Client: The target is a stress-response A/B barrel domain-containing protein from sordariomyceta.

Target sequence: MANRVHRITMFKLPSKDDQAKLLDQYHKLDASQQRDGKPYILSMVVGTADEDARSQGFTFVSKTEFASMDDMKYYDDGCQAHQALKDFVKGNLKPEGVTTVYFQPQAMGGVDHASK

Starting binder sequence: NNNFEKEDRMLLGLAQEHEKRKEALLKYQREVRANRGKMSAAEQQKAEAKIAKEEKELLAFNQYAIGKAKSIKAQGISVEVSQLVLAVLFYRFL

The two are predicted to dock like this:
């Protein structure tokens, strides 16, 4: 069973220009992320939210996966590439809200997991 | 002096205090991580309890500061400073 830690960050970013800039920053994050000289983010999926009344102002989502809780905490406080993204958001963008959750899967399903 | 100089100063002060507390906590967390192999189970539990307590207190201050910045922004007062301060305060959630 994979011991991955999954992390979701959602942004209330009403400006389309800000959304485009943030997407560019996630591209830069992927290109430069490393721990001890090696890429350590196992999966990164990023996109703008499609229109839906239930979105409650969230307009941008990133989902990352890590091999361990220690790697996820390194992303929080040790990763220079992630630091650069956080600094860019702070200095250049106007988010109206940000939320983050992280979890270890307790169930994994769907057709891609049918051969358990 | 402009009409909003007091509000700007207060908002910037909230952001500065949050940043000060955040940096101190991050420094401590990095130190605990670096020394984990040299710590007993009891010492590790005590360090993790201190981190959890300080994270809770920082979150409470952060929520207070966000509430103040949003309230001032909603009144049309210091909108630019409020937006900058909110971006600083949302940093924690990234």
């Amino acid at each position: 069973m994979a011991n991955r830690v999954h992390r979701i960050t959602m942004f209330k970013l009403p400006s389309k220009d800000d959304q485009a800039k943030l997407l560019d920053q996630y591209h830069k994050l992927d290109a430069s992320q490393q721990r001890d000289g090696k890429p350590y983010i196992l999966s990164m999926v990023v996109g703008t939210a499609d229109e839906d009344a239930r979105s409650q102002g969230f307009t941008f989502v990133s989902k990352t996966e890590f091999a361990s809780m220690d790697d996820m905490k390194y992303y929080d406080d040790g990763c220079q590439a992630h630091q650069a993204l956080k600094d860019f958001v702070k200095g250049n963008l106007k988010p109206e809200g940000v939320t983050t959750v992280y979890f270890q899967p307790q169930a994994m399903g769907g057709v891609d997991h049918a051969s358990k | 002096n402009n009409n909003f100089e007091k509000e700007d100063r207060m908002l910037l002060g909230l952001a500065q205090e949050h940043e000060k507390r955040k940096e101190a906590l991050l420094k401590y967390q990095r130190e605990v991580r670096a020394n984990r192999g040299k710590m007993s189970a009891a010492e590790q539990q005590k360090a993790e309890a201190k981190i959890a307590k300080e994270e809770k207190e920082l979150l409470a201050f952060n929520q207070y500061a966000i509430g103040k910045a949003k309230s001032i922004k909603a009144q049309g007062i210091s909108v630019e400073v409020s937006q900058l301060v909110l971006a600083v305060l949302f940093y924690r959630f990234l």

Consultant: Every structure and binding outcome here comes from computation rather than experiment.

Client: Does Phe93Ser in the binder strengthen, weaken or preserve binding?

Consultant: Weakens it, by this prediction. Phe93, in the third helix, rests against target Val98, and its backbone hydrogen-bonds to target Thr100. Serine yields no reliable pose, perhaps for want of that nonpolar contact. The starting design remains the template, meaning the best so far.

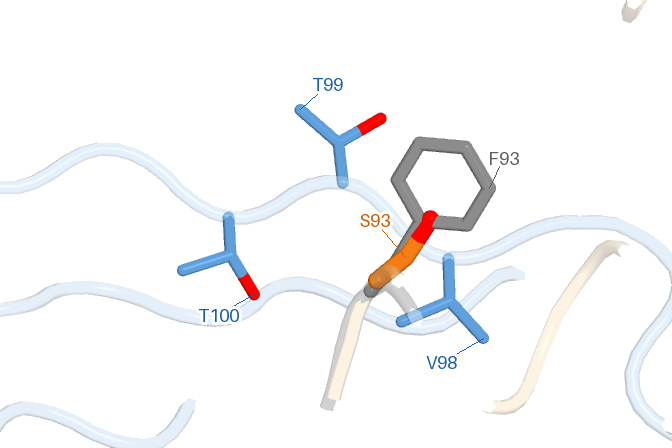
Phe93Ser beside target Val98, Thr99 and Thr100, with the old side chain gray, the new one orange and target residues blue. Dashes in these pictures mark polar contacts in a single prediction; the description keeps to bonds found in a majority of the models.

Client: What does Val88Arg/Leu94Phe do to target engagement?

Consultant: Much weaker engagement is predicted. Val88 touches target Lys90, while the binder's terminal Leu94 nestles among target Phe11, Lys86, Val89 and Val98. The design cannot be placed confidently. A ring may fit that site poorly, but either substitution could be responsible.

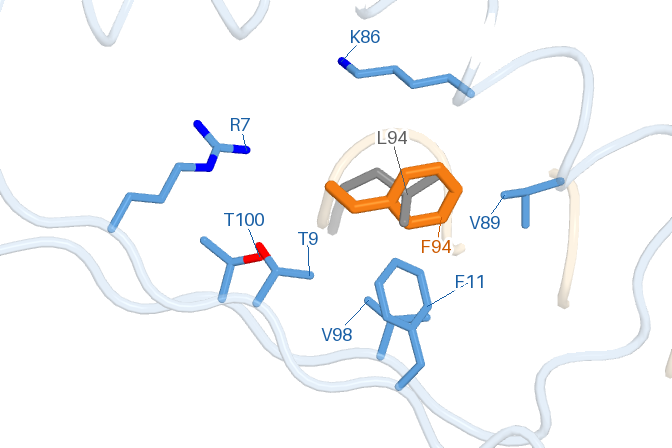
Leu94Phe among target Phe11, Lys86, Val89 and Val98.

Client: Does Val88Asp/Leu94Glu give the target a stronger partner than the template?

Consultant: No, a far weaker one in the prediction, with no dependable pose. Both nonpolar side chains become acids. Despite nearby target lysines, burying a charge among Leu94's hydrophobic neighbors is probably costly.

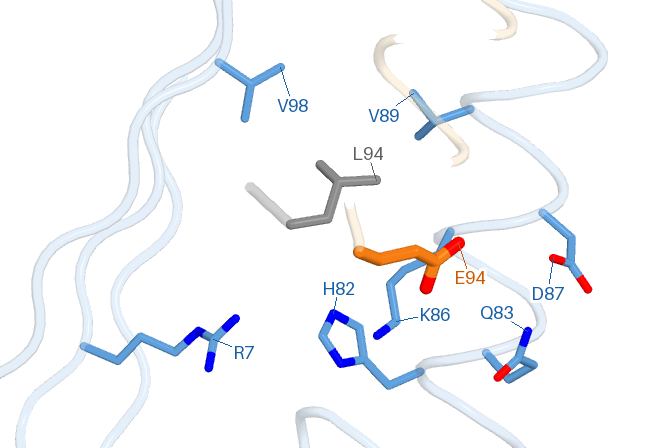
Leu94Glu laid onto the template's pose, near target Arg7, His82, Lys86 and Val89.

Client: Should Lys70Met/Leu94Gln be avoided?

Consultant: Yes, predicted binding drops sharply, and the pose is uncertain. Lys70, in the binder's second helix, only grazes target Glu96, so the polar replacement for Leu94 is the likelier cause.

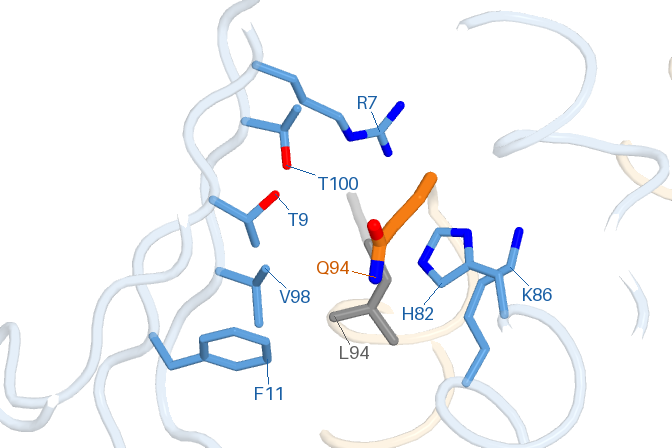
Leu94Gln laid onto the template's pose, near target Arg7, Phe11, His82 and Val98.

Client: Is Phe90Ala bad news for binding?

Consultant: Yes, very bad news, as modelled. Phe90, in the third helix, lies across target Pro95, Glu96, Gly97 and Val98. Alanine's methyl group presumably cannot cover that stretch, and no convincing pose emerges.

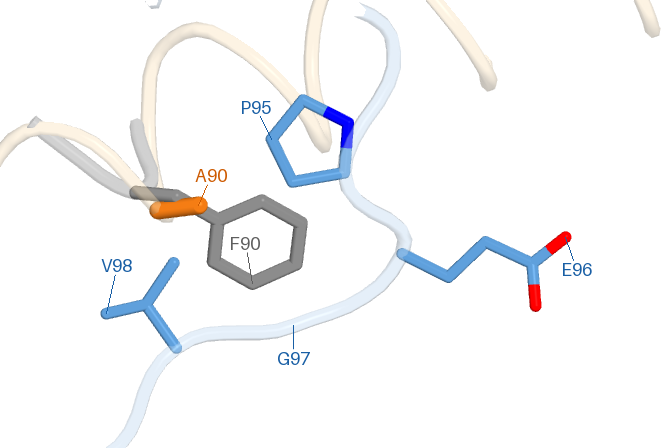
Phe90Ala beside target Pro95, Glu96, Gly97 and Val98.

Client: Is Leu94Ile better, worse or the same as the template?

Consultant: Far better, by prediction, and it becomes the template. Isoleucine keeps leucine's packing partners and its backbone hydrogen bonds to target Arg7 and His82. Elsewhere, binder Gln29 meets target Asp77 and binder Arg30 hydrogen-bonds to target Gln83, though binder Arg33 nears the like-charged target Arg35. Branching closer to the backbone may fit better, but the local contacts do not explain the gain.

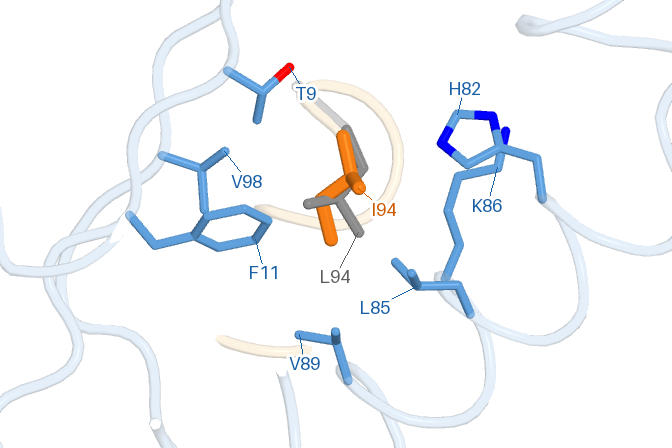
Leu94Ile among target Phe11, His82, Lys86, Val89 and Val98.

Client: Does Phe90Tyr/Ile94Phe strengthen, weaken or preserve binding?

Consultant: Weakens it greatly, by this estimate, leaving no trustworthy pose. Tyrosine adds a hydroxyl to the ring lying along target Pro95 to Val98, and phenylalanine may crowd the site Ile94 fills. Their effects cannot be separated.

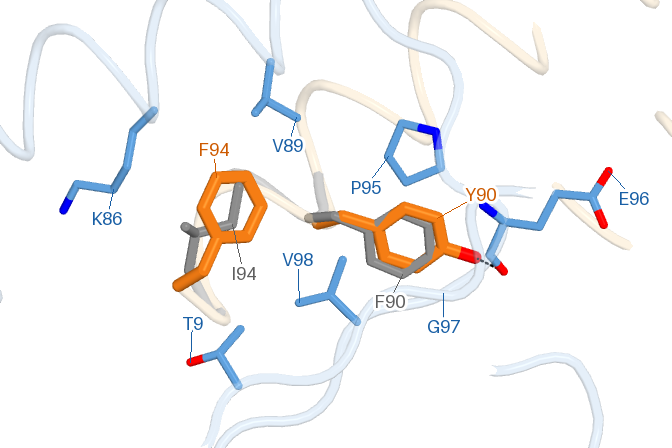
Phe90Tyr/Ile94Phe near target Lys86, Val89, Pro95 and Val98.

Client: What consequence does Gln83Glu have for engagement?

Consultant: Weaker engagement is expected. Binder Gln83, in the third helix, only brushes target Lys94, whereas glutamate packs against it and forms a salt bridge. However, binder Glu19 loses its bridge to target Lys90, and binder Leu26 and Gln29 leave target Asp77. Those first-helix losses may outweigh the new pairing.

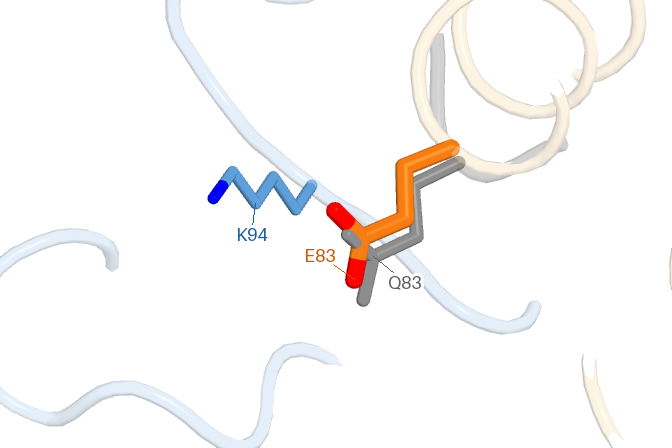
Gln83Glu beside target Lys94.

Client: Does Lys70Arg/Phe93Gly make a stronger partner?

Consultant: No, a weaker one, as computed. Arg70 gains a hydrogen bond to the backbone of target Glu96. Gly93 retains the backbone bond to target Thr100 but loses the packing against target Val98. As with serine, the missing ring seems to matter, and glycine may also loosen the helix.

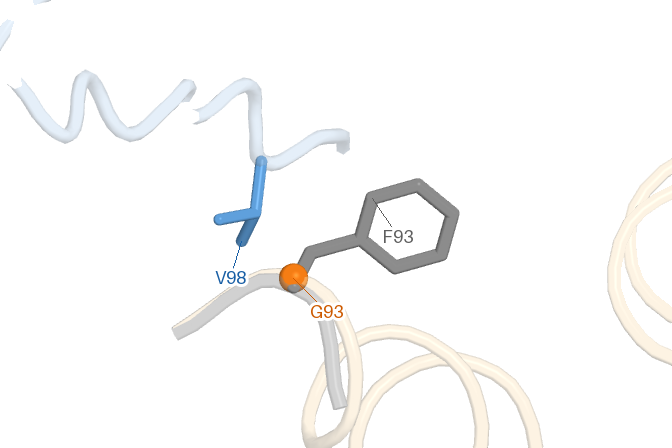
Phe93Gly beside target Val98.

Client: Should Ala87Asp/Phe90His be avoided?

Consultant: Yes, modelled binding falls steeply, with no settled pose. Binder Ala87, in the third helix, sits against target Lys90 and Pro95, next to the patch that binder Phe90 covers. Both substitutions add polarity where close nonpolar packing is probably needed.

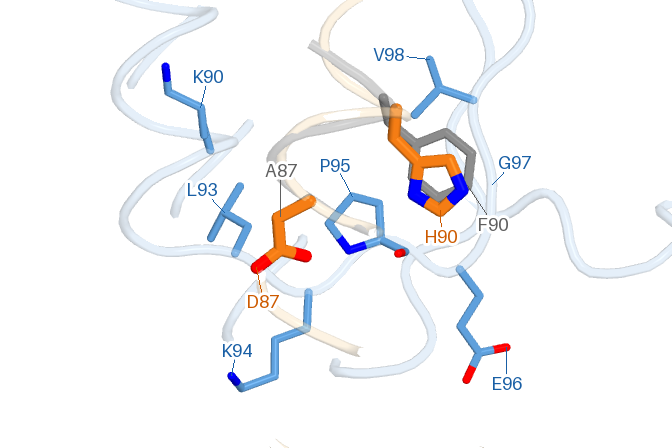
Ala87Asp/Phe90His near target Lys90, Pro95, Glu96 and Val98.

Client: Is Phe90Tyr/Ile94Tyr bad news?

Consultant: Yes, predicted binding is far worse, and the binder's placement is unresolved. This fits the idea that position 94 has little room for a ring, although Tyr90 may contribute.

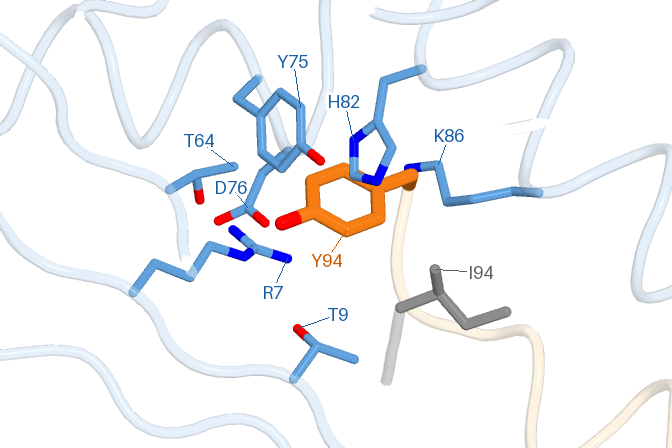
Ile94Tyr laid onto the template's pose, near target Arg7, Tyr75, His82 and Lys86.

Client: Is Leu84Lys/Tyr91Ala better, worse or the same?

Consultant: Better, by prediction, so both third-helix substitutions join the template. Leu84 has no steady target contact, and Lys84 just grazes target Lys90. Ala91 still touches that target lysine but gives up tyrosine's packing against target Lys86 and Asp87 and its hydrogen bond to the latter. Contacts are mostly lost, so they do not explain the improvement, and neither substitution can be credited alone.

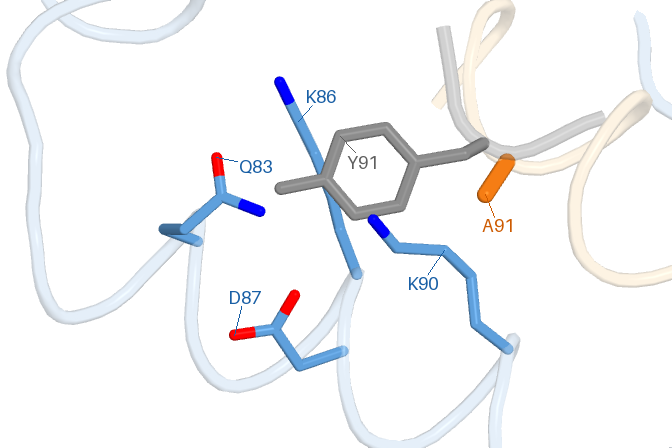
Tyr91Ala near target Gln83, Lys86, Asp87 and Lys90.

Client: Does Ala87Arg/Phe90Leu strengthen, weaken or preserve binding?

Consultant: Weakens it greatly, by this estimate. Arg87 keeps contact with target Lys90 but loses target Pro95. Leu90 covers target Pro95 to Gly97 without reaching Val98. A long, charged side chain in alanine's place may prevent a close approach.

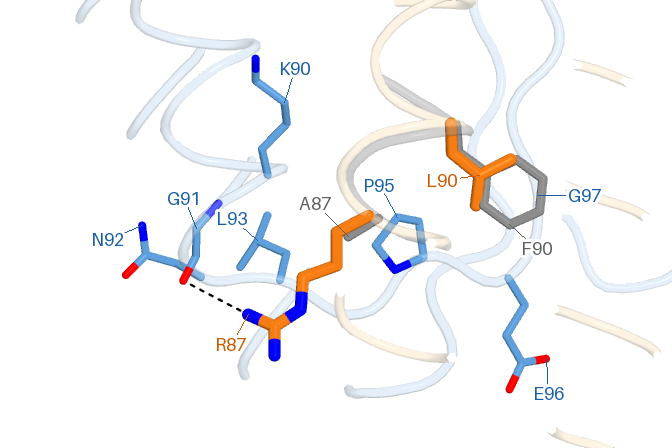
Ala87Arg/Phe90Leu near target Lys90, Pro95, Glu96 and Gly97.

Client: How does Phe93His/Ile94Asn affect engagement?

Consultant: Much weaker engagement is predicted, without a credible pose. In the template, Phe93 contacts target Val98, and Ile94 contacts target Phe11, His82, Lys86 and Val89. Making both polar probably undermines the binder's hydrophobic tip.

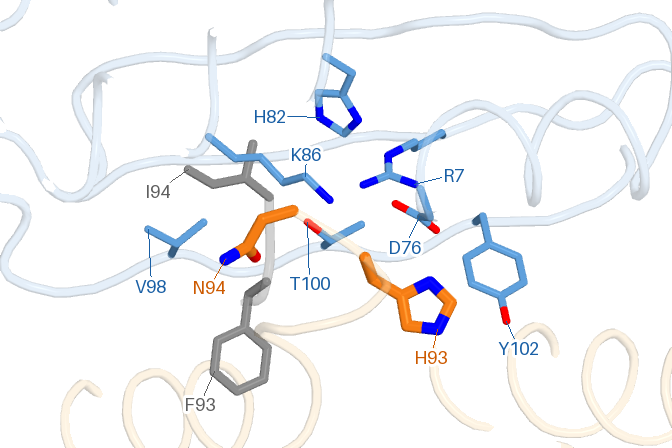
Phe93His/Ile94Asn near target Arg7, His82, Lys86, Val98 and Thr100.

Client: Does Lys22Glu/Gln83Glu make a stronger partner than the template?

Consultant: Yes, a stronger one in the prediction, and both substitutions carry forward. Lys22, in the first helix, has no lasting target contact, whereas Glu22 forms a salt bridge with target Lys90. Glu83 adds a bridge to target Lys94, and binder Arg36 gains one to target Asp70. Since Gln83Glu alone fares worse on an earlier template, Glu22 or the changed background may make the difference.

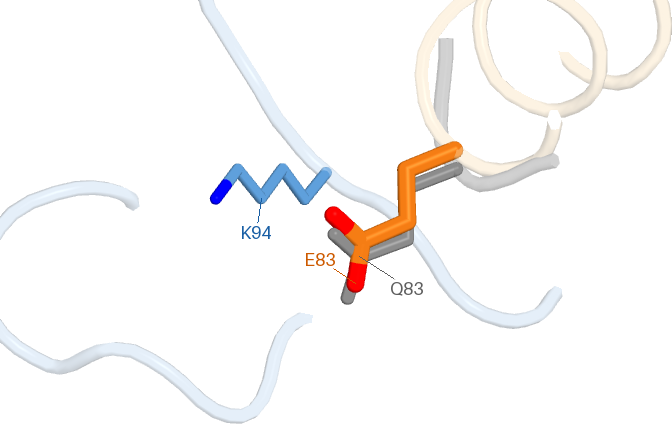
Gln83Glu next to target Lys94.

Client: Should Ala49Gln/Phe90Leu be avoided?

Consultant: Not necessarily; it is predicted to be about neutral, and the template stays. Binder position 49, in the second helix, makes no steady target contact with either side chain. Leu90 again misses target Val98, while binder Lys70 gains a hydrogen bond to the backbone of target Glu96. Leucine thus seems tolerable, which points to Arg87 as the likelier problem in Ala87Arg/Phe90Leu.

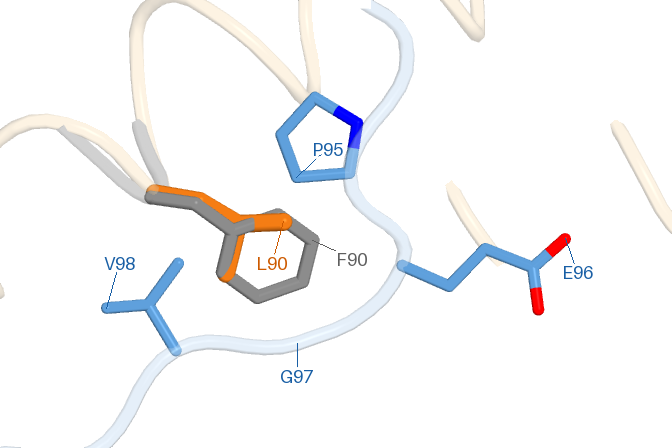
Phe90Leu beside target Pro95, Glu96, Gly97 and Val98.

Client: Which design is best overall?

Consultant: The one carrying Lys22Glu/Gln83Glu/Leu84Lys/Tyr91Ala/Leu94Ile. It is predicted to bind far better than the start, with a confidently modelled interface.

Its sequence: NNNFEKEDRMLLGLAQEHEKREEALLKYQREVRANRGKMSAAEQQKAEAKIAKEEKELLAFNQYAIGKAKSIKAQGISVEVSEKVLAVLFARFI

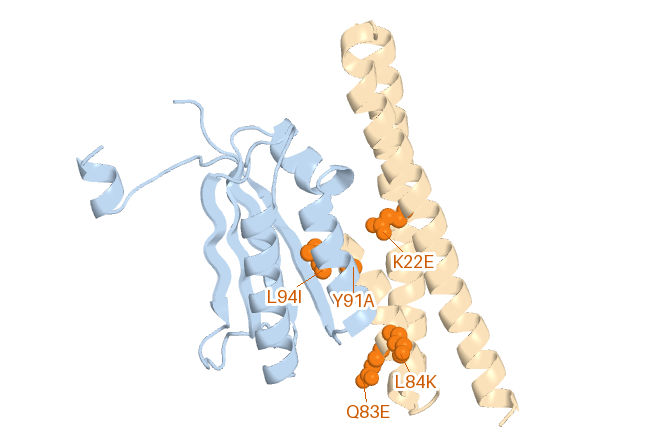
The whole final complex, with the target pale blue, the binder pale orange and side chains that differ from the start as orange spheres.

Client: What does this target want from a binder?

Consultant: The predictions favor a nonpolar core at the binder's C-terminal end. Position 94 does best with isoleucine, set against target Phe11 and Val89, its backbone bonded to target Arg7 and His82. Position 93 favors phenylalanine against target Val98. Position 90 needs a sizeable hydrophobic side chain, phenylalanine or apparently leucine, along target Pro95 to Gly97. Position 87 probably should stay small, and 91 needs no ring.

Around that core, the predictions favor complementary charges: binder Glu19 and Glu22 with target Lys90, binder Arg33 with target Asp77, and binder Arg36 with target Asp70. Binder Glu83 pairs with target Lys94, though that bridge alone is no guarantee of improvement. They argue against very small side chains at binder positions 90 and 93 and, on the evidence of paired substitutions, against aromatic or polar ones at 94 and charged ones at 87.